Scientist: The target is a hemerythrin-like domain-containing protein from Sphingobium.

Target sequence: MKYDLARDHDDLRVTMREFAQLLQRSNVEDMPEIARRRIVFSQLFREHMGREDAVVRGAGPALMTPEATKAVREHGRAMVALFLRYSDHIKCWTPAQIVNDWQGYRDAVLALQDALYERMEWEEAHLHPFFATMPRKAA

Starting minibinder: SDEDEEELYQKIAQEFVKGVVMGDKKEIRKARKGIKKLSEKSRDKVIDIIYELMEKFNISYFSFLA

Computed backbone of the complex, before any changes:
């Protein structure tokens, strides 16, 4: 099956926008729905990172020009940083912490989403073009 | 000193990567806490070392997210 990293990004953006809208119109009483959406997003995010990693690691020497190699290295460093930030966000914002500081949680979510949007834009502009025609099986 | 700081960064990065490879969630958590305490500049250096180790040993970022 041919893989489409751009579709992953579209799915992530839709999910992120819907979550931000939920947080804007809701309060802490919506915690069960918030918890469900956190789980869904974590699954989508993890699946996308895995597919992207597999595409990059599956590239042959012919695709690894100096330009592609540089983009892959920058991507890898950014993904380590993003993983650590995401993990810290999840650990910091337990259900009890969200109840205790609702506005702080909303602000943290929006800040994390800004970083994720920026990362996806960078990938679309600087990483994916090197691998856009590469066949890929589903994970 | 700068040498002592570099040894600290190497140690933190190596503990993190070792934790990932071994599936040792306790070691991963310990290393994350150490990284969180660092200044932004020091944290960037540790991240560089983590990436270099993961590339050197062909380690997937997701091996411990299961």
């Amino acid at each position: 099956m041919k893989y489409d990293l751009a579709r992953d990004h579209d799915d992530l953006r839709v999910t992120m926008r819907e979550f931000a809208q939920l947080l804007q119109r809701s309060n802490v009483e919506d915690m069960p729905e918030i918890a469900r959406r956190r789980i869904v997003f974590s699954q989508l995010f993890r699946e996308h990172m895995g597919r992207e990693d597999a595409v990059v690691r599956g590239a042959g020497p012919a695709l690894m020009t100096p330009e592609a190699t540089k983009a892959v290295r920058e991507h890898g460093r950014a993904m380590v940083a993003l993983f650590l930030r995401y993990s810290d966000h999840i650990k910091c914002w337990t259900p009890a912490q969200i109840v205790n500081d609702w506005q702080g949680y909303r602000d943290a979510v929006l800040a994390l989403q800004d970083a994720l949007y920026e990362r996806m834009e960078w990938e679309e502009a600087h990483l994916h073009p090197f691998f856009a025609t590469m066949p890929r099986k589903a994970a | 000193s700068d040498e002592d700081e570099e040894e600290l960064y190497q140690k933190i990065a190596q503990e993190f990567v070792k934790g990932v490879v071994m599936g040792d969630k306790k070691e991963i958590r310990k290393a994350r806490k150490g990284i969180k305490k660092l200044s932004e500049k020091s944290r960037d250096k540790v991240i560089d070392i983590i990436y270099e180790l993961m590339e050197k040993f062909n380690i997937s970022y997701f091996s411990f997210l299961a």

All structures and binding outcomes here are computed predictions rather than measurements.

The first candidate is Phe64Ala, in the binder's fourth helix, where Phe64 rests against the target's Phe83. Is predicted binding worse or better?

Colleague: Neither; it is essentially unchanged. Ala64 makes no lasting contact, while the binder's Asp44, Ile47 and Asp48 gain contacts with the target's Arg77. The ring appears dispensable in this design.

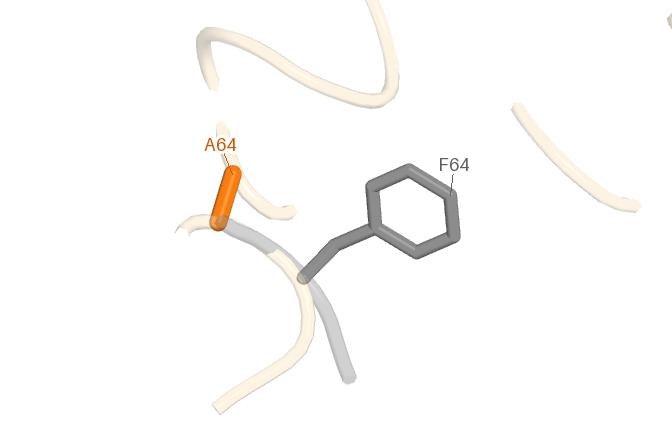
Phe64Ala, with the old side chain gray and the new one orange; target residues are blue in close-ups, but none is near enough to appear here. The close-ups each come from a single predicted structure, whose polar contacts are dashed; a bond that most other predictions lack is treated as absent in the text.

Scientist: Phe64Asn replaces that same ring beside the target's Phe83 with a polar amide. Is it predicted to improve on the running best?

Colleague: No, it is roughly equal. Asn64 also fails to engage the target, suggesting that a small, uncharged residue is tolerated here. The starting design remains the running best.

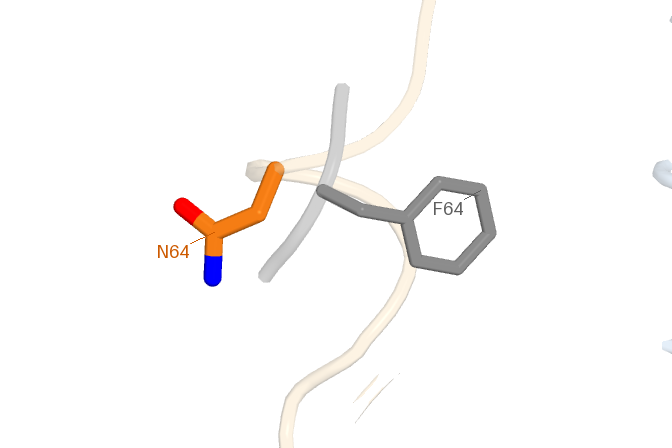
Phe64Asn, with no target residue close enough to be drawn.

Scientist: Ile47, in the binder's third helix, lies against the target's Val80, Ala81 and Leu84. Does Ile47Lys bring stronger predicted binding?

Colleague: No, it weakens greatly. The prediction cannot place the binder reliably, so there are no new contacts to describe. Burying a charge against that nonpolar patch probably costs too much.

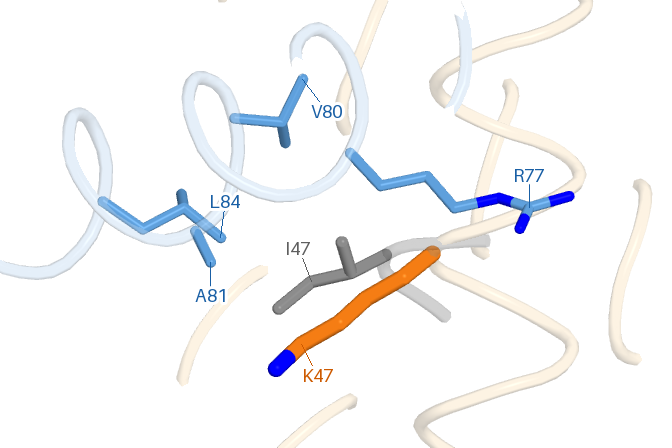
Ile47Lys, with the target's Arg77, Val80, Ala81 and Leu84.

Scientist: Tyr61, in the binder's fourth helix, hydrogen-bonds to the backbone of the target's Gly76 and touches Met79 and Val80. Briefly: Tyr61Ser and predicted binding?

Colleague: No real effect. Ser61 only grazes the target's Asp53, and the binder's Leu65 picks up the target's Met49. That may compensate, or tyrosine may offer little net benefit here.

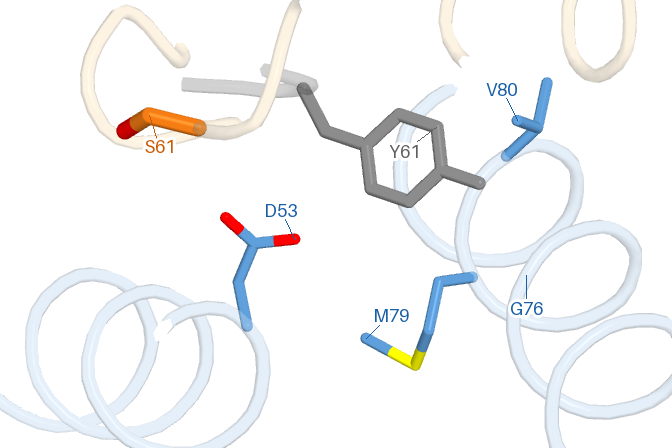
Tyr61Ser, with the target's Asp53, Gly76, Met79 and Val80.

Scientist: Next come Phe62Glu and Leu65Trp together, in the same helix. Phe62 touches the target's Met49; Leu65 touches Arg46 and Phe83, with a backbone hydrogen bond to Arg46. Would you keep this candidate or drop it?

Colleague: Keep it; predicted binding improves, making it the running best. Glu62 sits against the target's Gly50, and Trp65 spreads across Phe45, Arg46, Met49, Phe83 and Tyr86. The broad indole plausibly fills that largely aromatic site better than leucine, but neither substitution is tested alone, so the credit is shared.

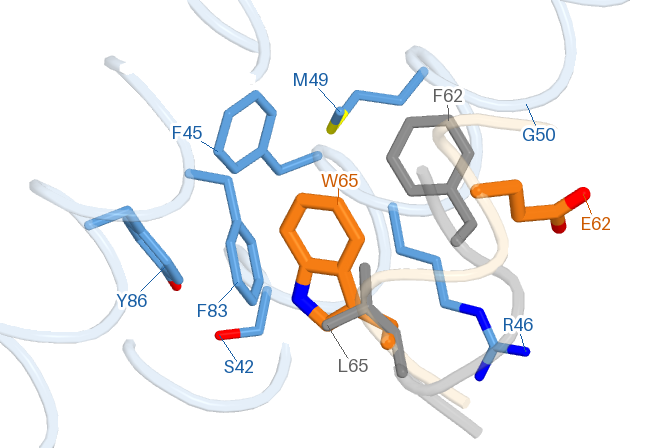
Phe62Glu and Leu65Trp, with target residues including Phe45, Arg46, Met49, Gly50, Phe83 and Tyr86.

Scientist: The binder's Phe64 now touches the target's Val80 as well as Phe83. Is binding expected to be better with Phe64Asp?

Colleague: No, worse. Asp64 forms a salt bridge with the target's Arg46, but the binder loses hydrogen bonds from Arg32 to Ser87 and from Ser60 to Asp53. A charge beside nonpolar surface may cost more than the bridge returns. Alanine and asparagine were tolerated, though they are uncharged and were tried in the starting design.

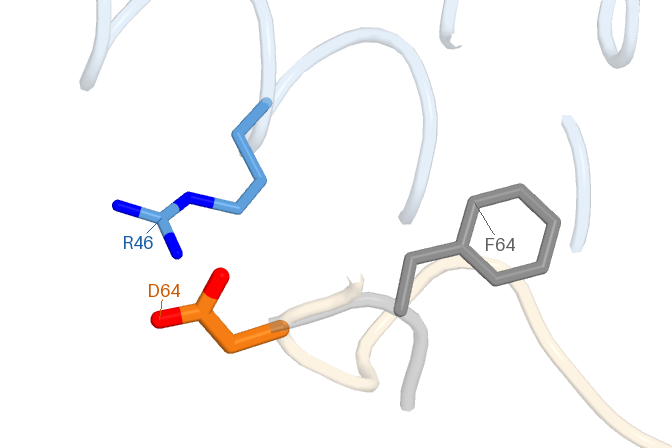
Phe64Asp, with the target's Arg46.

Scientist: Arg32, in the binder's second helix, hydrogen-bonds to the target's Ser87 and forms a salt bridge with Asp88. Is predicted binding worse or better with Arg32Tyr?

Colleague: Worse. Tyr32 lies against the target's Leu84 and Asp88 and hydrogen-bonds to their backbones, while the binder's Lys36 takes up a bridge to Asp88. Those replacements apparently do not match what arginine's charge and reach provide.

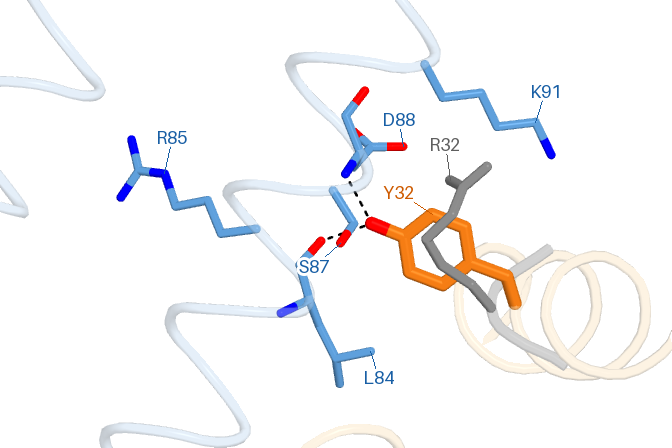
Arg32Tyr, with target residues including Leu84, Ser87 and Asp88.

Scientist: The binder's Lys36, also in the second helix, touches the target's Asp88, while Arg43 in the third has no consistent partner. Is Lys36Glu with Arg43Leu a predicted improvement on the running best?

Colleague: No, a step backward. Glu36 puts a negative charge near the target's Asp88, and Leu43 merely brushes Leu84. New salt bridges from the binder's Asp44 to Arg77 and Asp48 to Arg73 do not rescue it. Repulsion is a reasonable suspect, although the pair leaves the blame unresolved.

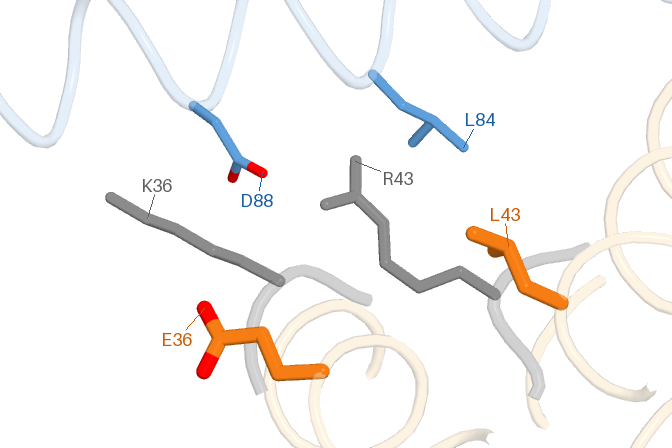
Lys36Glu and Arg43Leu, with the target's Leu84 and Asp88.

Scientist: The binder's Glu62 sits against the target's Gly50. Does Glu62Tyr bring stronger predicted binding than the running best?

Colleague: No, it weakens. Tyr62 touches both Gly50 and Arg46 on the target, so added contact is not enough. An acid may suit the neighborhood of that positive arginine better than a ring does. Glu62 stays.

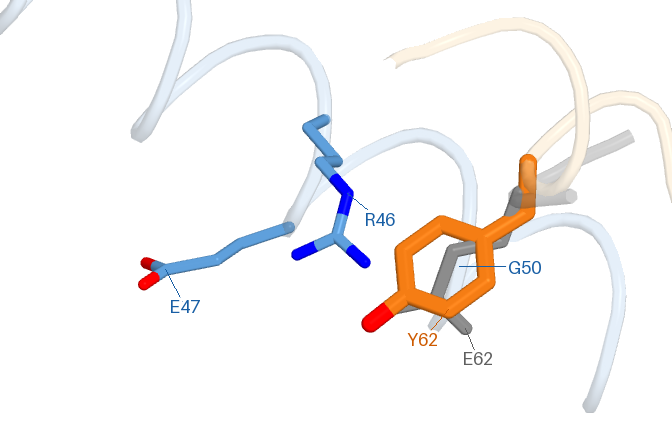
Glu62Tyr, with the target's Arg46, Glu47 and Gly50.

Scientist: Ile59, in the loop before the binder's fourth helix, makes a backbone hydrogen bond to the target's Arg57. Briefly: Ile59Asn and predicted binding?

Colleague: It impairs it. Asn59 keeps that bond, so the local contacts don't explain the loss. Perhaps a nonpolar side chain helps hold the loop in shape.

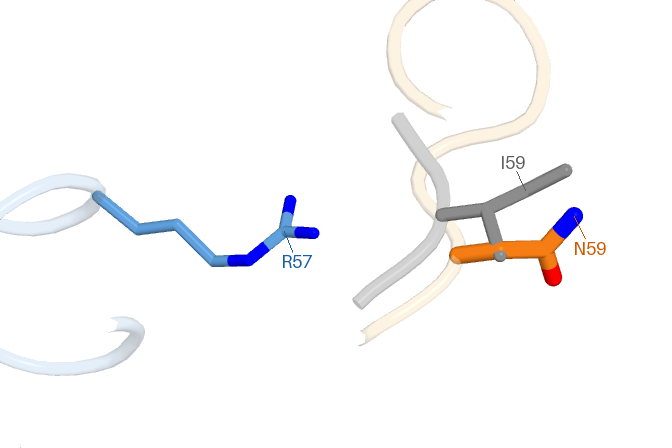
Ile59Asn, with the target's Arg57.

Scientist: In the running best, the binder's Tyr61 touches the target's Met49, Asp53, Gly76 and Met79. Would you keep Tyr61Phe or drop it?

Colleague: Keep it; predicted binding improves, and this becomes the running best. Phe61 retains those neighbors, adds Val80 and makes a backbone hydrogen bond to Asp53, though the binder's Ser60 loses its own bond to Asp53. The hydroxyl may be a burden in this mostly nonpolar site. That could also explain the earlier tie with serine, which gave up the ring's packing but avoided burying its polar tip.

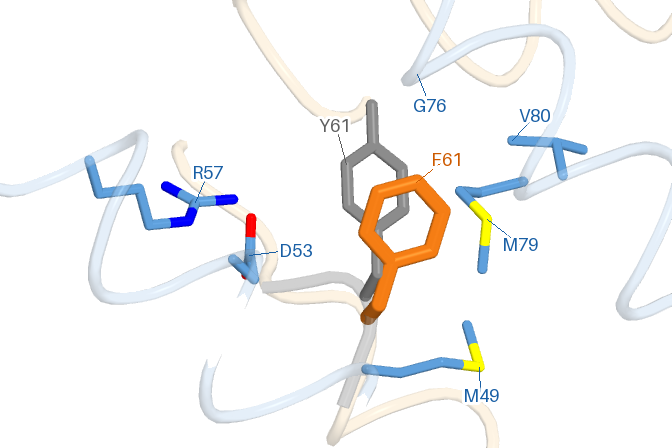
Tyr61Phe, with the target's Met49, Asp53, Arg57, Gly76, Met79 and Val80.

Scientist: The binder's Phe64 still lies against the target's Val80 and Phe83. Is binding expected to be better with Phe64Leu?

Colleague: Yes, better, so Leu64 joins the running best. It touches only Phe83. Elsewhere, the binder's Arg32 gains a hydrogen bond to the backbone of the target's Leu84, while Ile35 loses touch with that residue. The contacts give no clear explanation. Leucine may fit more easily between Phe61 and Trp65 while staying nonpolar, consistent with the ring being dispensable and aspartate unwelcome.

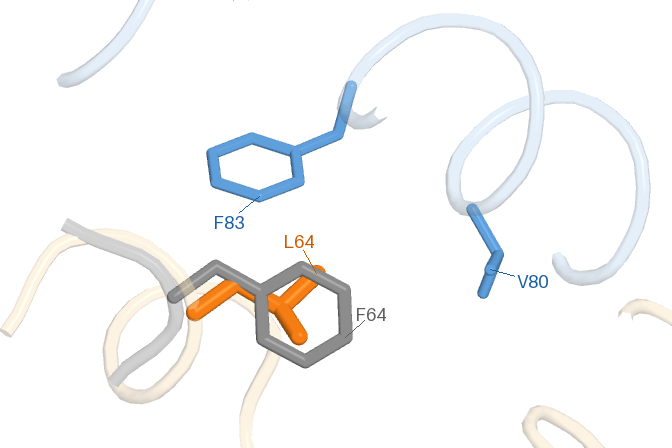
Phe64Leu, with the target's Val80 and Phe83.

Scientist: The binder's Ile59 now only skims the target's Arg57. Is predicted binding worse or better with Ile59Val?

Colleague: Neither; it is about the same, and isoleucine stays. Val59 skims Arg57 too. With valine tolerated and asparagine not, nonpolar character seems to matter more than exact size.

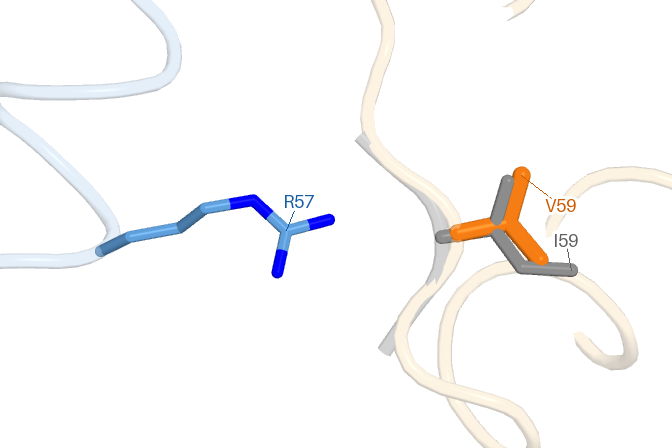
Ile59Val, with the target's Arg57.

Scientist: Asp48, in the binder's third helix, leans on the target's Arg77 and forms a salt bridge with it. Is Asp48Glu predicted to improve on the running best?

Colleague: No, it is roughly equal. Glu48 still touches Arg77 but loses the bridge, which suggests that this particular ion pair contributes little.

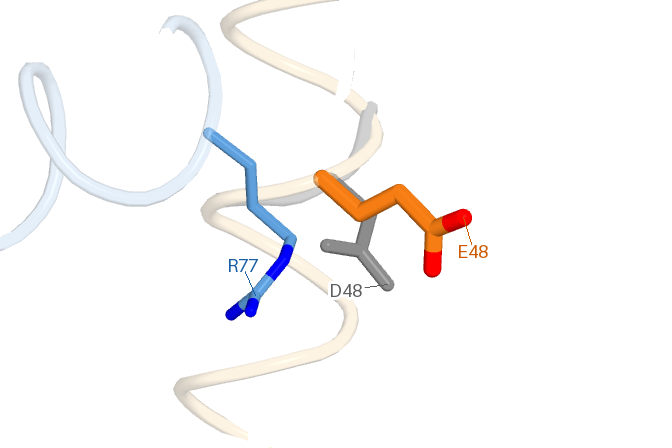
Asp48Glu, with the target's Arg77.

Scientist: Now Asp48Glu, at that Arg77 contact, is paired with Glu52Asp, one turn along the binder's helix, where Glu52 has no regular target partner. Does that bring stronger predicted binding?

Colleague: No; it matches the running best. Glu48 again touches the target's Arg77 without bridging, and Asp52 stays unengaged. Both substitutions preserve charge, which probably makes them easy to accommodate.

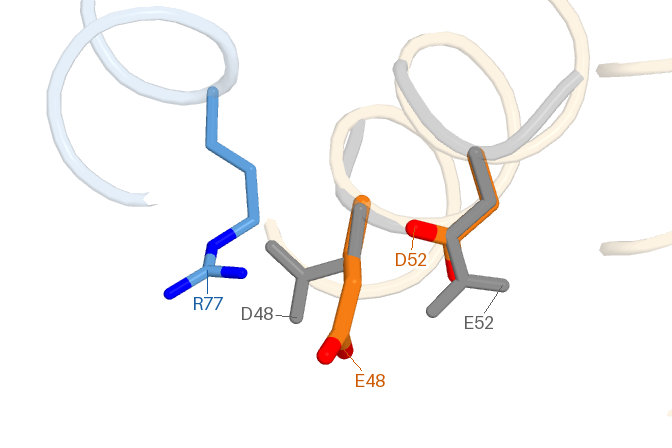
Asp48Glu and Glu52Asp, with the target's Arg77.

Scientist: Briefly: Glu52Asp alone, at that unengaged binder position, and predicted binding?

Colleague: No appreciable effect, even though Asp52 now forms a salt bridge with the target's Arg73. Exposed ion pairs often yield little, because water already satisfies both charges.

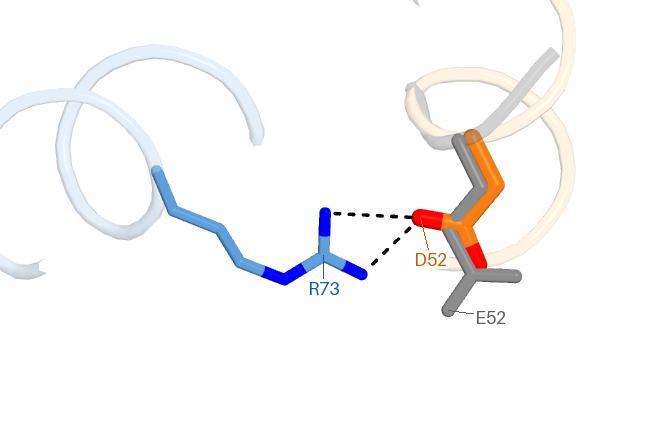
Glu52Asp, with the target's Arg73.

Scientist: Another candidate combines Arg29Glu with Asp48Glu. Arg29, in the binder's second helix, currently has no lasting target contact, and Asp48 bridges to the target's Arg77. Keep it or drop it?

Colleague: Either way; predicted binding hardly shifts, so the running best stands. Glu29 touches the target's Lys91, and Glu48 touches Arg77. The binder's Arg32 trades hydrogen bonds with Leu84 and Ser87 for packing against Asp88 and Lys91. Gains and losses may simply cancel.

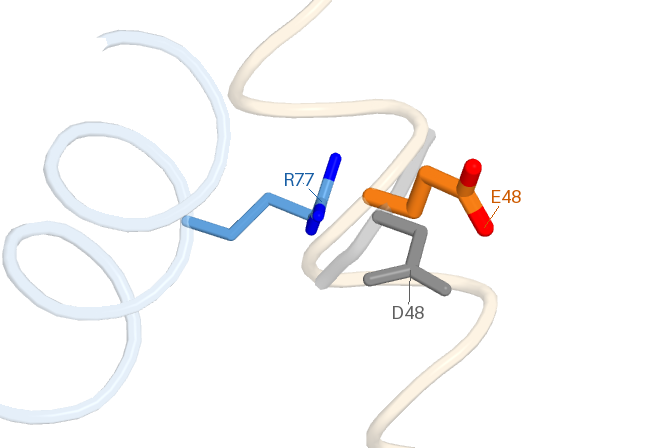
Asp48Glu in this candidate, with the target's Arg77.

Scientist: Ala66, at the binder's C-terminus, makes no persistent contact with the target. Is binding expected to be better with Ala66Asn?

Colleague: No, about the same. Asn66 just reaches the target's Arg46, and a few contacts elsewhere slip, including the binder's Phe61 with Val80. This end position seems peripheral, and alanine stays.

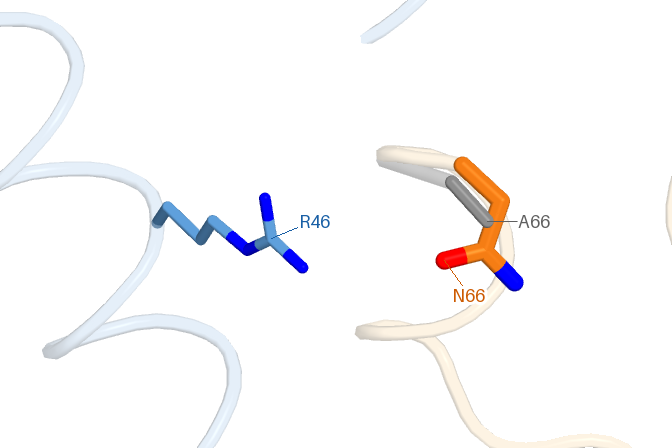
Ala66Asn, with the target's Arg46.

Scientist: Which design is best overall?

Colleague: The one carrying Tyr61Phe, Phe62Glu, Phe64Leu and Leu65Trp, all in the fourth helix. It is predicted to bind far better than the starting design, with a confidently modelled interface.

Final sequence: SDEDEEELYQKIAQEFVKGVVMGDKKEIRKARKGIKKLSEKSRDKVIDIIYELMEKFNISFESLWA

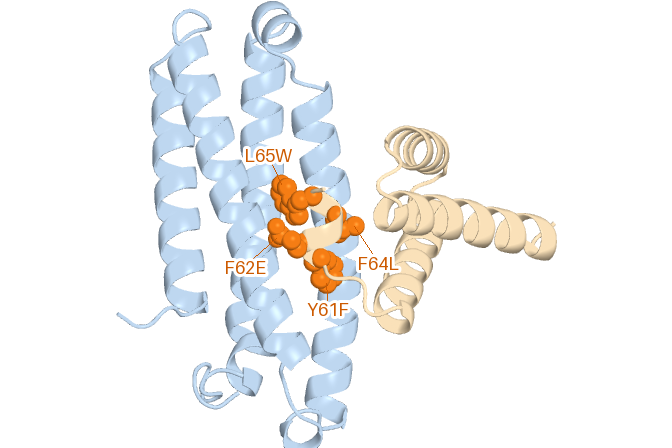
The final complex, with the target pale blue, the binder pale orange and the side chains that differ from the start as orange spheres.

Scientist: So what does this target want from a binder?

Colleague: The predictions favor nonpolar side chains across its helical face. The binder's Ile47 covers the target's Val80, Ala81 and Leu84, supported by Phe16, Ile50 and Tyr51, which were never varied. Position 61 favors phenylalanine against the target's Met49, Met79 and Val80, and position 64 favors leucine beside Phe83. Tryptophan at 65 covers the site around the target's Phe45, Phe83 and Tyr86, though its benefit is seen only together with Glu62. Loop position 59 accepts isoleucine or valine.

Around that core, they favor complementary charges: the binder's Arg32 by the target's Ser87 and Asp88, and Glu62, which bridges to the target's Arg46 in the final model. Swapping one acid for another at binder positions 48 and 52 changes little.

They argue against lysine at binder position 47 above all, and also against aspartate at 64, asparagine at 59, tyrosine at 32 or 62, and possibly an acid facing the target's Asp88. An extra salt bridge or contact is not, by itself, a sign of stronger predicted binding.